# Substitutions in a minibinder against a desulfoferrodoxin-domain protein

The target was a bacterial desulfoferrodoxin ferrous iron-binding domain-containing protein.

Target sequence: MQKRRDFLKTSLLTSAGLVAATVSPALADDNKMDSIFAYSQNNEGRWKGKSGSHAPVITIDGNKVTVETKHGMSEAHYIVKHSLLDSKGNVLGETIFFPTDKKAISTFVVEGKYTELYALSFCNIHDLWVTKFSK

Starting binder sequence: AVRTLIIQLLEKIFYKYLKKNTKKITKKLTKYFKKNNKNIIILKILLQKLLNYFIIFWRRYFQKFIYKLIA

Backbone model:
């Protein structure tokens, strides 16, 4: 029990440390950030032409925030997860999808104040995409 | 059916356990980024990316292994 718990902690710490070490020098050059963390409609990186099916769409209706990725869902190619973050980096909600889900659509209820939201959409093939909303 | 529901339940349990066991490291990294005026959103996006890749590896490799053990 303790060895498995320590292995998970060590693996995640090592992975986070490696990411932090590799990202820190790259953060000095904005043009080298294309594929390090997330793609967007404005920065498709290596996935040119893929933002229409991968960059999530944010729709706000009162305190309801709807996130949709206009993407097919199949065992081979699907949207794995949505996450909604505020400007402080708090995770306001998340939805884990399965390939058998018909659509990659999530609705989150946001009770607090915010000035910015970040919708994350993770494709099992085309990586992590982000869409920013600003008031 | 029943095997699918069991596998999905195990995935939820692993994901909750993973988040719980990384909470302390996440807080330390968040403190470091705030103290050194680094972009906290970038850190959080990277952490989400790592969690997402654990889900893919779980479904691709670990889930298949568990199916063989249950059968």
């Amino acid at each position: 029990m303790q060895k498995r718990r320590d292995f998970l902690k060590t693996s995640l710490l090592t992975s986070a440390g490696l990411v932090a070490a590799t990202v820190s020098p790259a953060l000095a050059d904005d043009n080298k950030m294309d594929s390090i963390f997330a793609y967007s409609q404005n920065n498709e990186g290596r996935w040119k032409g893929k933002s229409g099916s991968h960059a999530p769409v944010i729709t706000i209706d009162g305190n309801k925030v709807t996130v949709e990725t206009k993407h097919g869902m199949s065992e081979a190619h699907y949207i794995v997860k949505h996450s909604l973050l505020d400007s402080k980096g708090n995770v306001l909600g998340e939805t884990i999808f399965f390939p058998t889900d018909k659509k990659a659509i999530s609705t989150f209820v946001v009770e607090g104040k915010y000035t910015e939201l970040y919708a994350l959409s993770f494709c099992n093939i085309h990586d992590l995409w982000v869409t920013k909303f600003s008031k | 059916a029943v095997r699918t529901l069991i596998i999905q339940l195990l995935e939820k349990i692993f994901y909750k356990y993973l988040k719980k066991n990384t909470k302390k490291i996440t807080k330390k990294l968040t403190k470091y980024f705030k103290k050194n005026n680094k972009n906290i959103i970038i850190l959080k996006i990277l952490l989400q990316k790592l969690l997402n890749y654990f889900i893919i590896f779980w479904r691709r490799y670990f889930q298949k292994f568990i199916y063989k053990l249950i059968a």

Every structure and every effect on binding described here was computed by a structure prediction model, and none was measured.

## Around target Lys81

The first mutant changed binder Tyr15 to Phe, Tyr17 to Phe, Asn52 to Leu and Arg59 to Ile, and was a far poorer predicted binder than the starting design. Originally, Tyr15 hydrogen-bonded to target Lys81 and Glu94, Asn52 to target Lys81, and Arg59 to target Tyr78 and the Phe97 backbone. The replacement side chains could form none of these bonds, which may explain why the mutant could not be placed reliably.

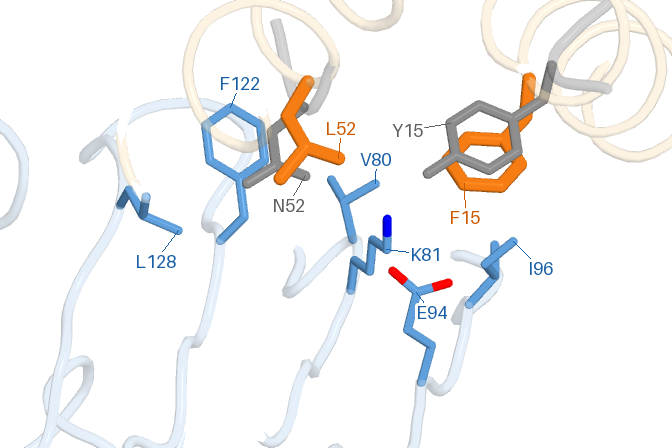
Binder Asn52 to Leu and Tyr15 to Phe near target Lys81, Glu94 and Ile96, with old side chains gray, new ones orange and target residues blue. Here and below, any dashes link polar atoms that lie close in one sampled model; the text counts only contacts that most of the models share.

Ile40 to Ser with Gln48 to Leu underperformed in silico. Ser40 gained a hydrogen bond to the backbone of target Lys88, but Leu48 merely rested on target Leu85, whereas Gln48 had hydrogen-bonded to target Lys81 and Ser83. Losing the amide was the likelier cost.

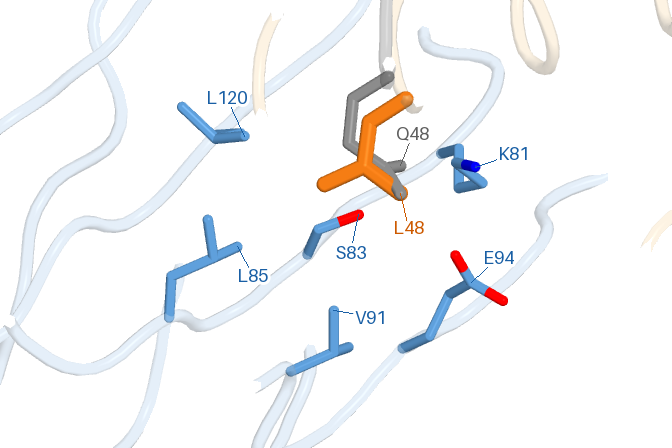
Binder Gln48 to Leu beside target Lys81, Ser83 and Leu85.

Leu18 to Arg plus Asn52 to Gln was computed to be strongly unfavorable and gave no dependable binding geometry. The pair put a charge where Leu18 had touched target Leu12, and lengthened the amide that met target Lys81. Either could have been responsible.

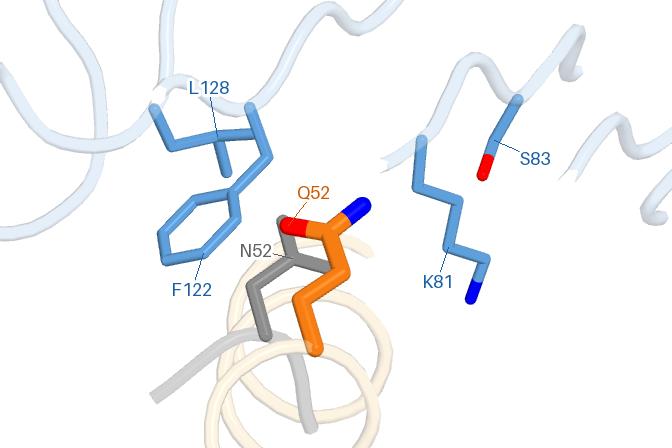
Binder Asn52 to Gln near target Lys81 and Phe122.

## The Phe37 patch and its surroundings

A mutant with Asn21 to Asp, Ile25 to Phe, Leu46 to Ser and Tyr53 to Trp was a poorer predicted binder. Leu46 had nestled against target Val23, Ile36 and Phe37, while the small, polar serine reached only Phe37. Trp53 stayed on target Phe122 but lacked the tyrosine's hydrogen bond to target Asp127. Both losses plausibly contributed.

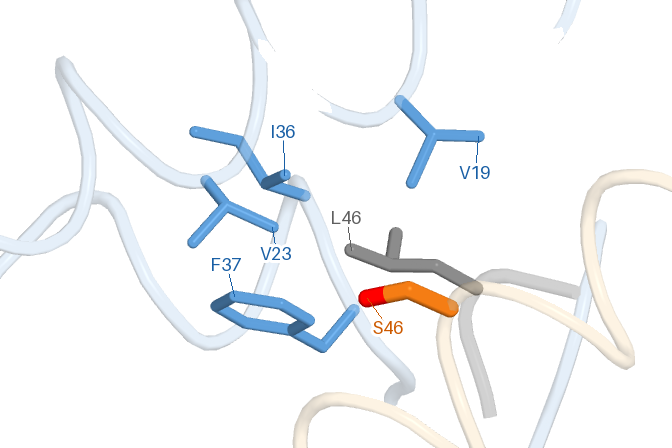
Binder Leu46 to Ser facing target Val23, Ile36 and Phe37.

Asn21 to Ser together with Ile45 to Asn underperformed badly in silico, leaving the binder's position uncertain. Asn21 had only grazed target Lys9, but Ile45 had lain against target Phe37 and Leu120. A polar amide probably suited that hydrophobic surface poorly.

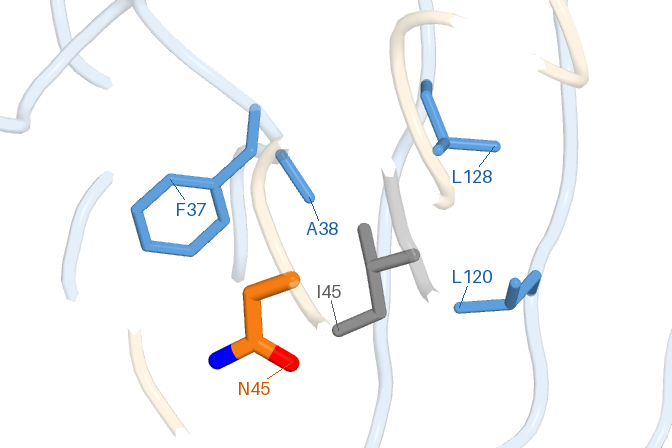
Binder Ile45 to Asn, laid onto the earlier design's pose, near target Phe37 and Leu120.

Combining Tyr15 to Trp, Lys49 to Tyr, Leu51 to Ile and Trp58 to Phe was computed to be unfavorable. Lys49 had formed a salt bridge with target Asp127 and a hydrogen bond to the target's Ile36 backbone, whereas Tyr49 only brushed the surface. Trp15 kept target Ile96 but lost the bonds to Lys81 and Glu94. New contacts around target Phe98 apparently did not compensate.

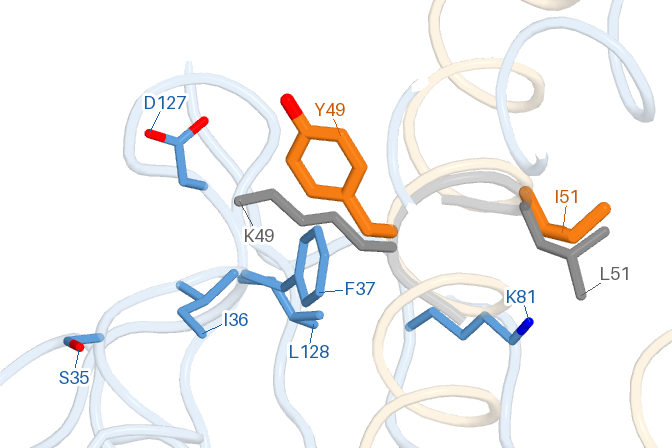
Binder Lys49 to Tyr and Leu51 to Ile with target Ile36, Phe37, Lys81 and Asp127.

Tyr15 to Ile, Ile40 to Val, Leu46 to Phe and Arg59 to Tyr made a much poorer predicted binder. The mutant removed the tyrosine hydroxyl facing target Glu94, replaced the arginine facing target Tyr78 and added bulk by target Phe37. Without a trustworthy complex, these effects could not be separated.

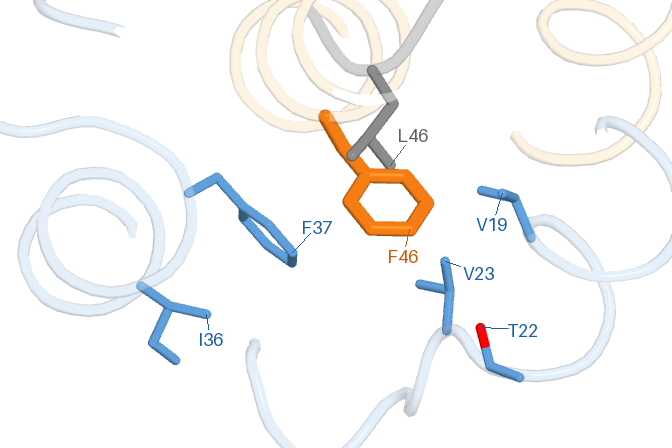
Binder Leu46 to Phe near target Val23, Ile36 and Phe37.

The set Leu18 to Ala, Leu29 to Glu, Ile56 to Val and Arg59 to Leu also proved highly unfavorable computationally, with no settled placement. It shortened side chains that had covered target Leu12 and Phe122 and removed Arg59's hydrogen bonds, so packing and polar contacts may both have suffered.

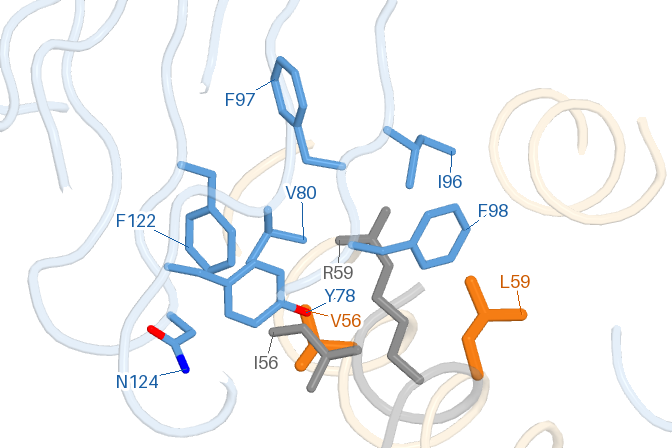
Binder Ile56 to Val and Arg59 to Leu near target Tyr78, Phe98, Phe122 and Asn124.

## The Leu12 helix and the neighboring strands

Thr22 to Val, on its own, outperformed the starting design in silico and became the current lead. Binder Thr22 had made no lasting contact, but valine packed against target Leu12, as binder Ile25 now did too. Trading a hydroxyl for a methyl kept the shape while making the side chain nonpolar, which likely suited a leucine neighbor.

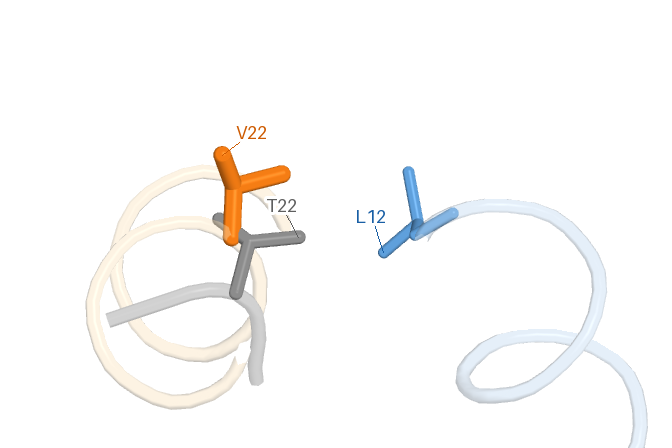
Binder Thr22 to Val beside target Leu12.

Tyr15 to Lys, also alone, was a far poorer predicted binder than the current lead, and could not be docked with confidence. Lysine might have paired with target Glu94, but it lacked the ring that lay on target Ile96 and brought a like charge toward target Lys81. This binding arrangement seemed to depend on the tyrosine.

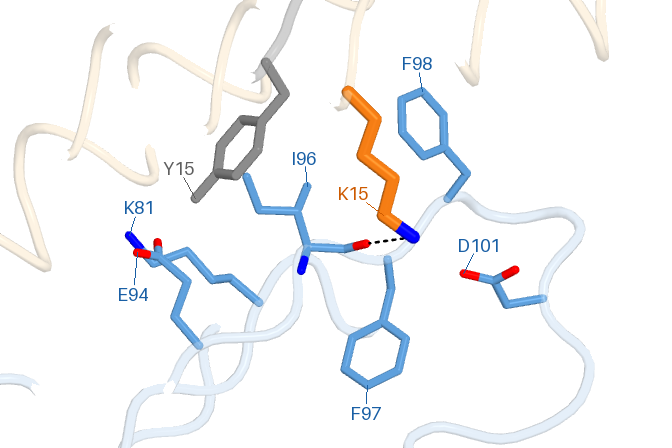
Binder Tyr15 to Lys near target Lys81, Glu94 and Ile96.

Leu50 to Lys with Asn52 to Asp was computed to be favorable, and both were carried forward in the current lead. Asp52 turned the hydrogen bond with target Lys81 into a salt bridge and stayed against target Phe122. Lys50 only skimmed target Val19, which leucine had packed against, and binder Leu18 and Val22 left target Leu12. The new charge pair was the likeliest benefit, though it was not tested alone.

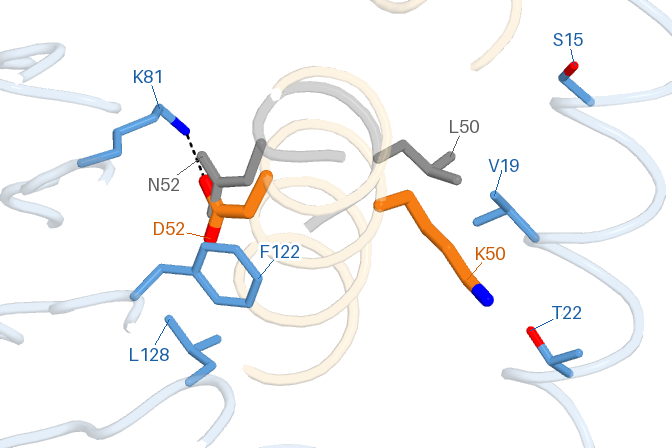
Binder Asn52 to Asp and Leu50 to Lys with target Val19, Thr22, Lys81 and Phe122.

## From target Leu85 to Asp101

The mutant carrying Tyr15 to Phe, Ile42 to Val, Leu43 to Arg and Lys49 to Val underperformed the current lead by a wide margin in silico. No reliable complex emerged. Phe15 could not hydrogen-bond to target Glu94, nor Val49 pair with target Asp127, and Val42 offered less to target Met33 and Phe37.

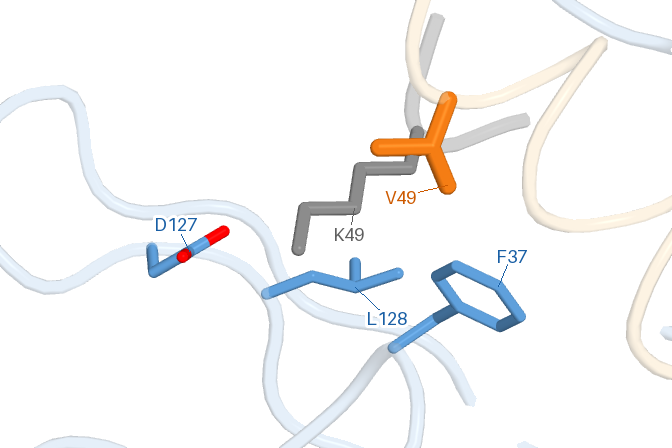
Binder Lys49 to Val, laid onto the earlier design's pose, near target Phe37, Asp127 and Leu128.

Tyr15 to Arg plus Ile41 to Leu gave a much poorer predicted binder. Arg15 touched target Ile96 without bonding to Glu94, and Leu41 kept target Tyr118 but lost Leu85. The binder shifted, with Arg59 leaving the target's Phe97 backbone for a salt bridge with Glu75.

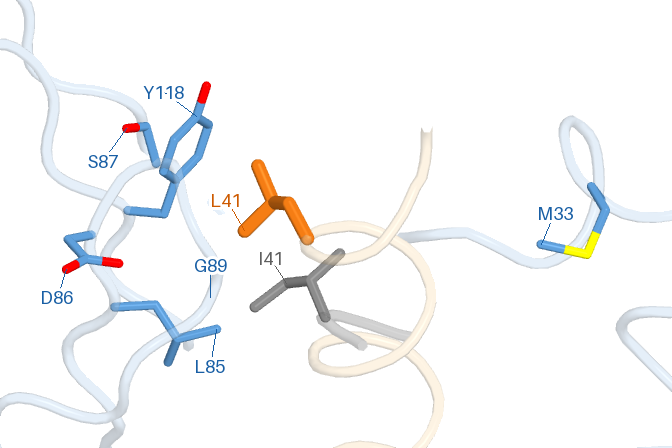
Binder Ile41 to Leu near target Leu85, Ser87 and Tyr118.

Ile41 to Leu by itself was computed to be roughly neutral and was not kept. It again retained target Tyr118 and lost Leu85. Because that loss was tolerated, Arg15 was probably behind the previous mutant's decline.

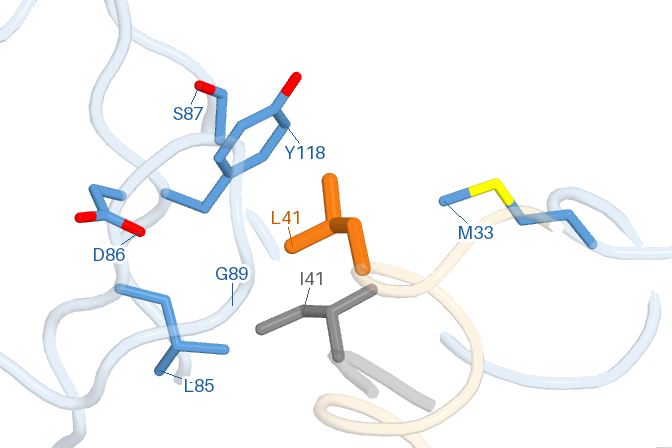
Binder Ile41 to Leu with target Leu85 and Tyr118.

With Ile41 to Tyr and Lys44 to Ser, the design underperformed in silico. Tyr41 lay on target Ser87 and Tyr118, and Ser44 added contact with target Leu85 and a hydrogen bond to the Gly89 backbone. Binder Tyr53 lost packing against target Asp127, but the contacts did not clearly explain the result.

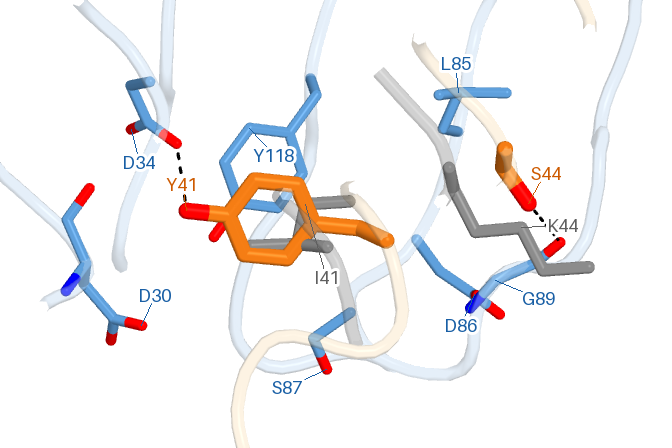
Binder Ile41 to Tyr and Lys44 to Ser near target Leu85, Ser87, Gly89 and Tyr118.

Tyr15 to Leu paired with Lys44 to Phe was unfavorable in the calculation. Phe44 lay along target Lys88 and Gly89, but Leu15 hardly reached target Ile96 and had no bond to Glu94. The loss at position 15 probably dominated.

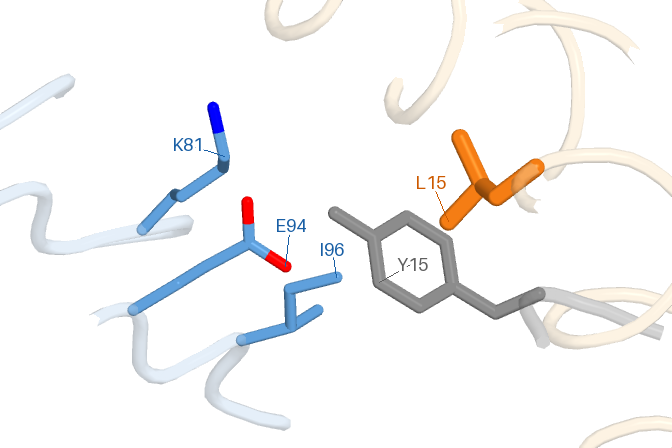
Binder Tyr15 to Leu near target Lys81, Glu94 and Ile96.

Tyr15 to Arg, Asn21 to Ile, Lys44 to Gln and Arg59 to Tyr together produced a better predicted binder, which became the current lead. The binder shifted, and its Arg15 and Lys19 no longer engaged target Glu94. Arg15 instead formed a salt bridge with target Asp101, hydrogen-bonded to the Ile96 backbone and lay on Phe98. Tyr59 hydrogen-bonded to target Glu75 and packed on Phe98 and Pro99. Previously idle position 21 now covered target Leu12 and Leu13, while Gln44 met target Leu85, Val91 and the Gly89 backbone. Arg15 and Tyr59 had each appeared in much poorer mutants, so their value seemed to depend on the accompanying substitutions and the new placement.

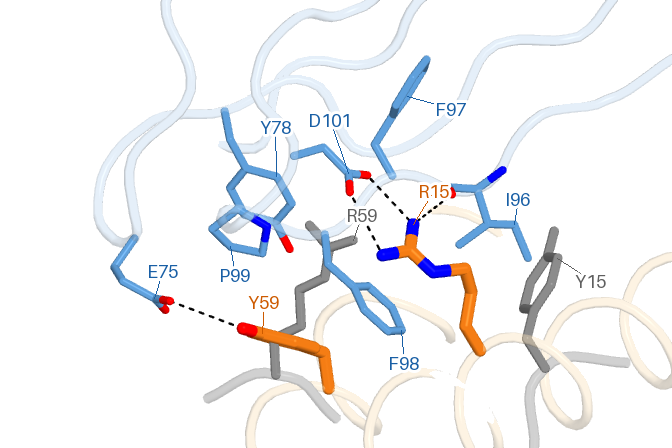
Binder Arg59 to Tyr and Tyr15 to Arg with target Glu75, Ile96, Phe98, Pro99 and Asp101.

## The whole interface

The best design overall carried Tyr15 to Arg, Asn21 to Ile, Thr22 to Val, Lys44 to Gln, Leu50 to Lys, Asn52 to Asp and Arg59 to Tyr. It was a far better predicted binder than the starting design, with a confidently modelled interface.

Final binder sequence: AVRTLIIQLLEKIFRKYLKKIVKKITKKLTKYFKKNNKNIIILQILLQKKLDYFIIFWYRYFQKFIYKLIA

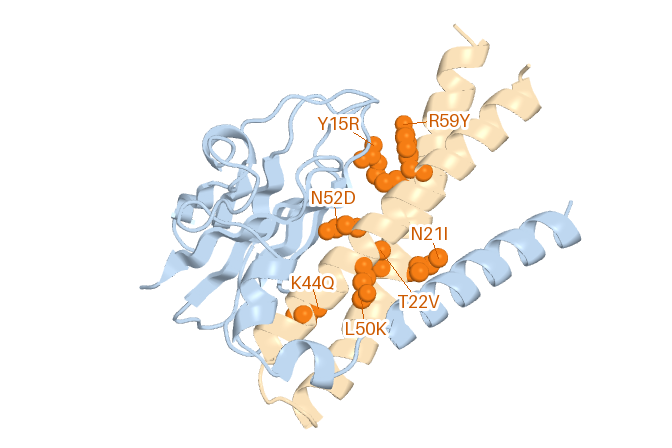
The final complex, with the target pale blue, the binder pale orange and side chains that differ from the start as orange spheres.

The predictions favored polar anchors on the binder's second helix: Gln48 for target Lys81 and Ser83, Asp52 for target Lys81, and Lys49 and Tyr53 on the Asp127 side of the target. Around them, they favored aliphatic side chains at binder positions 45, 46 and 56, covering target Leu120, Phe37 and Phe122. Mutants that made positions 45 or 46 polar, or positions 48 or 49 hydrophobic, fared worse, though always with other substitutions present.

On the first helix, the predictions favored nonpolar residues at positions 21 and 22, which ended against target Leu12, Leu13 and Ile96. Positions 15 and 59 needed side chains able to both pack and hydrogen-bond: Tyr15 with Arg59 in the original placement, or Arg15 with Tyr59, alongside Ile21 and Gln44, in the shifted one. The predictions argued against purely hydrophobic residues at either position, and against replacing Tyr15 in isolation.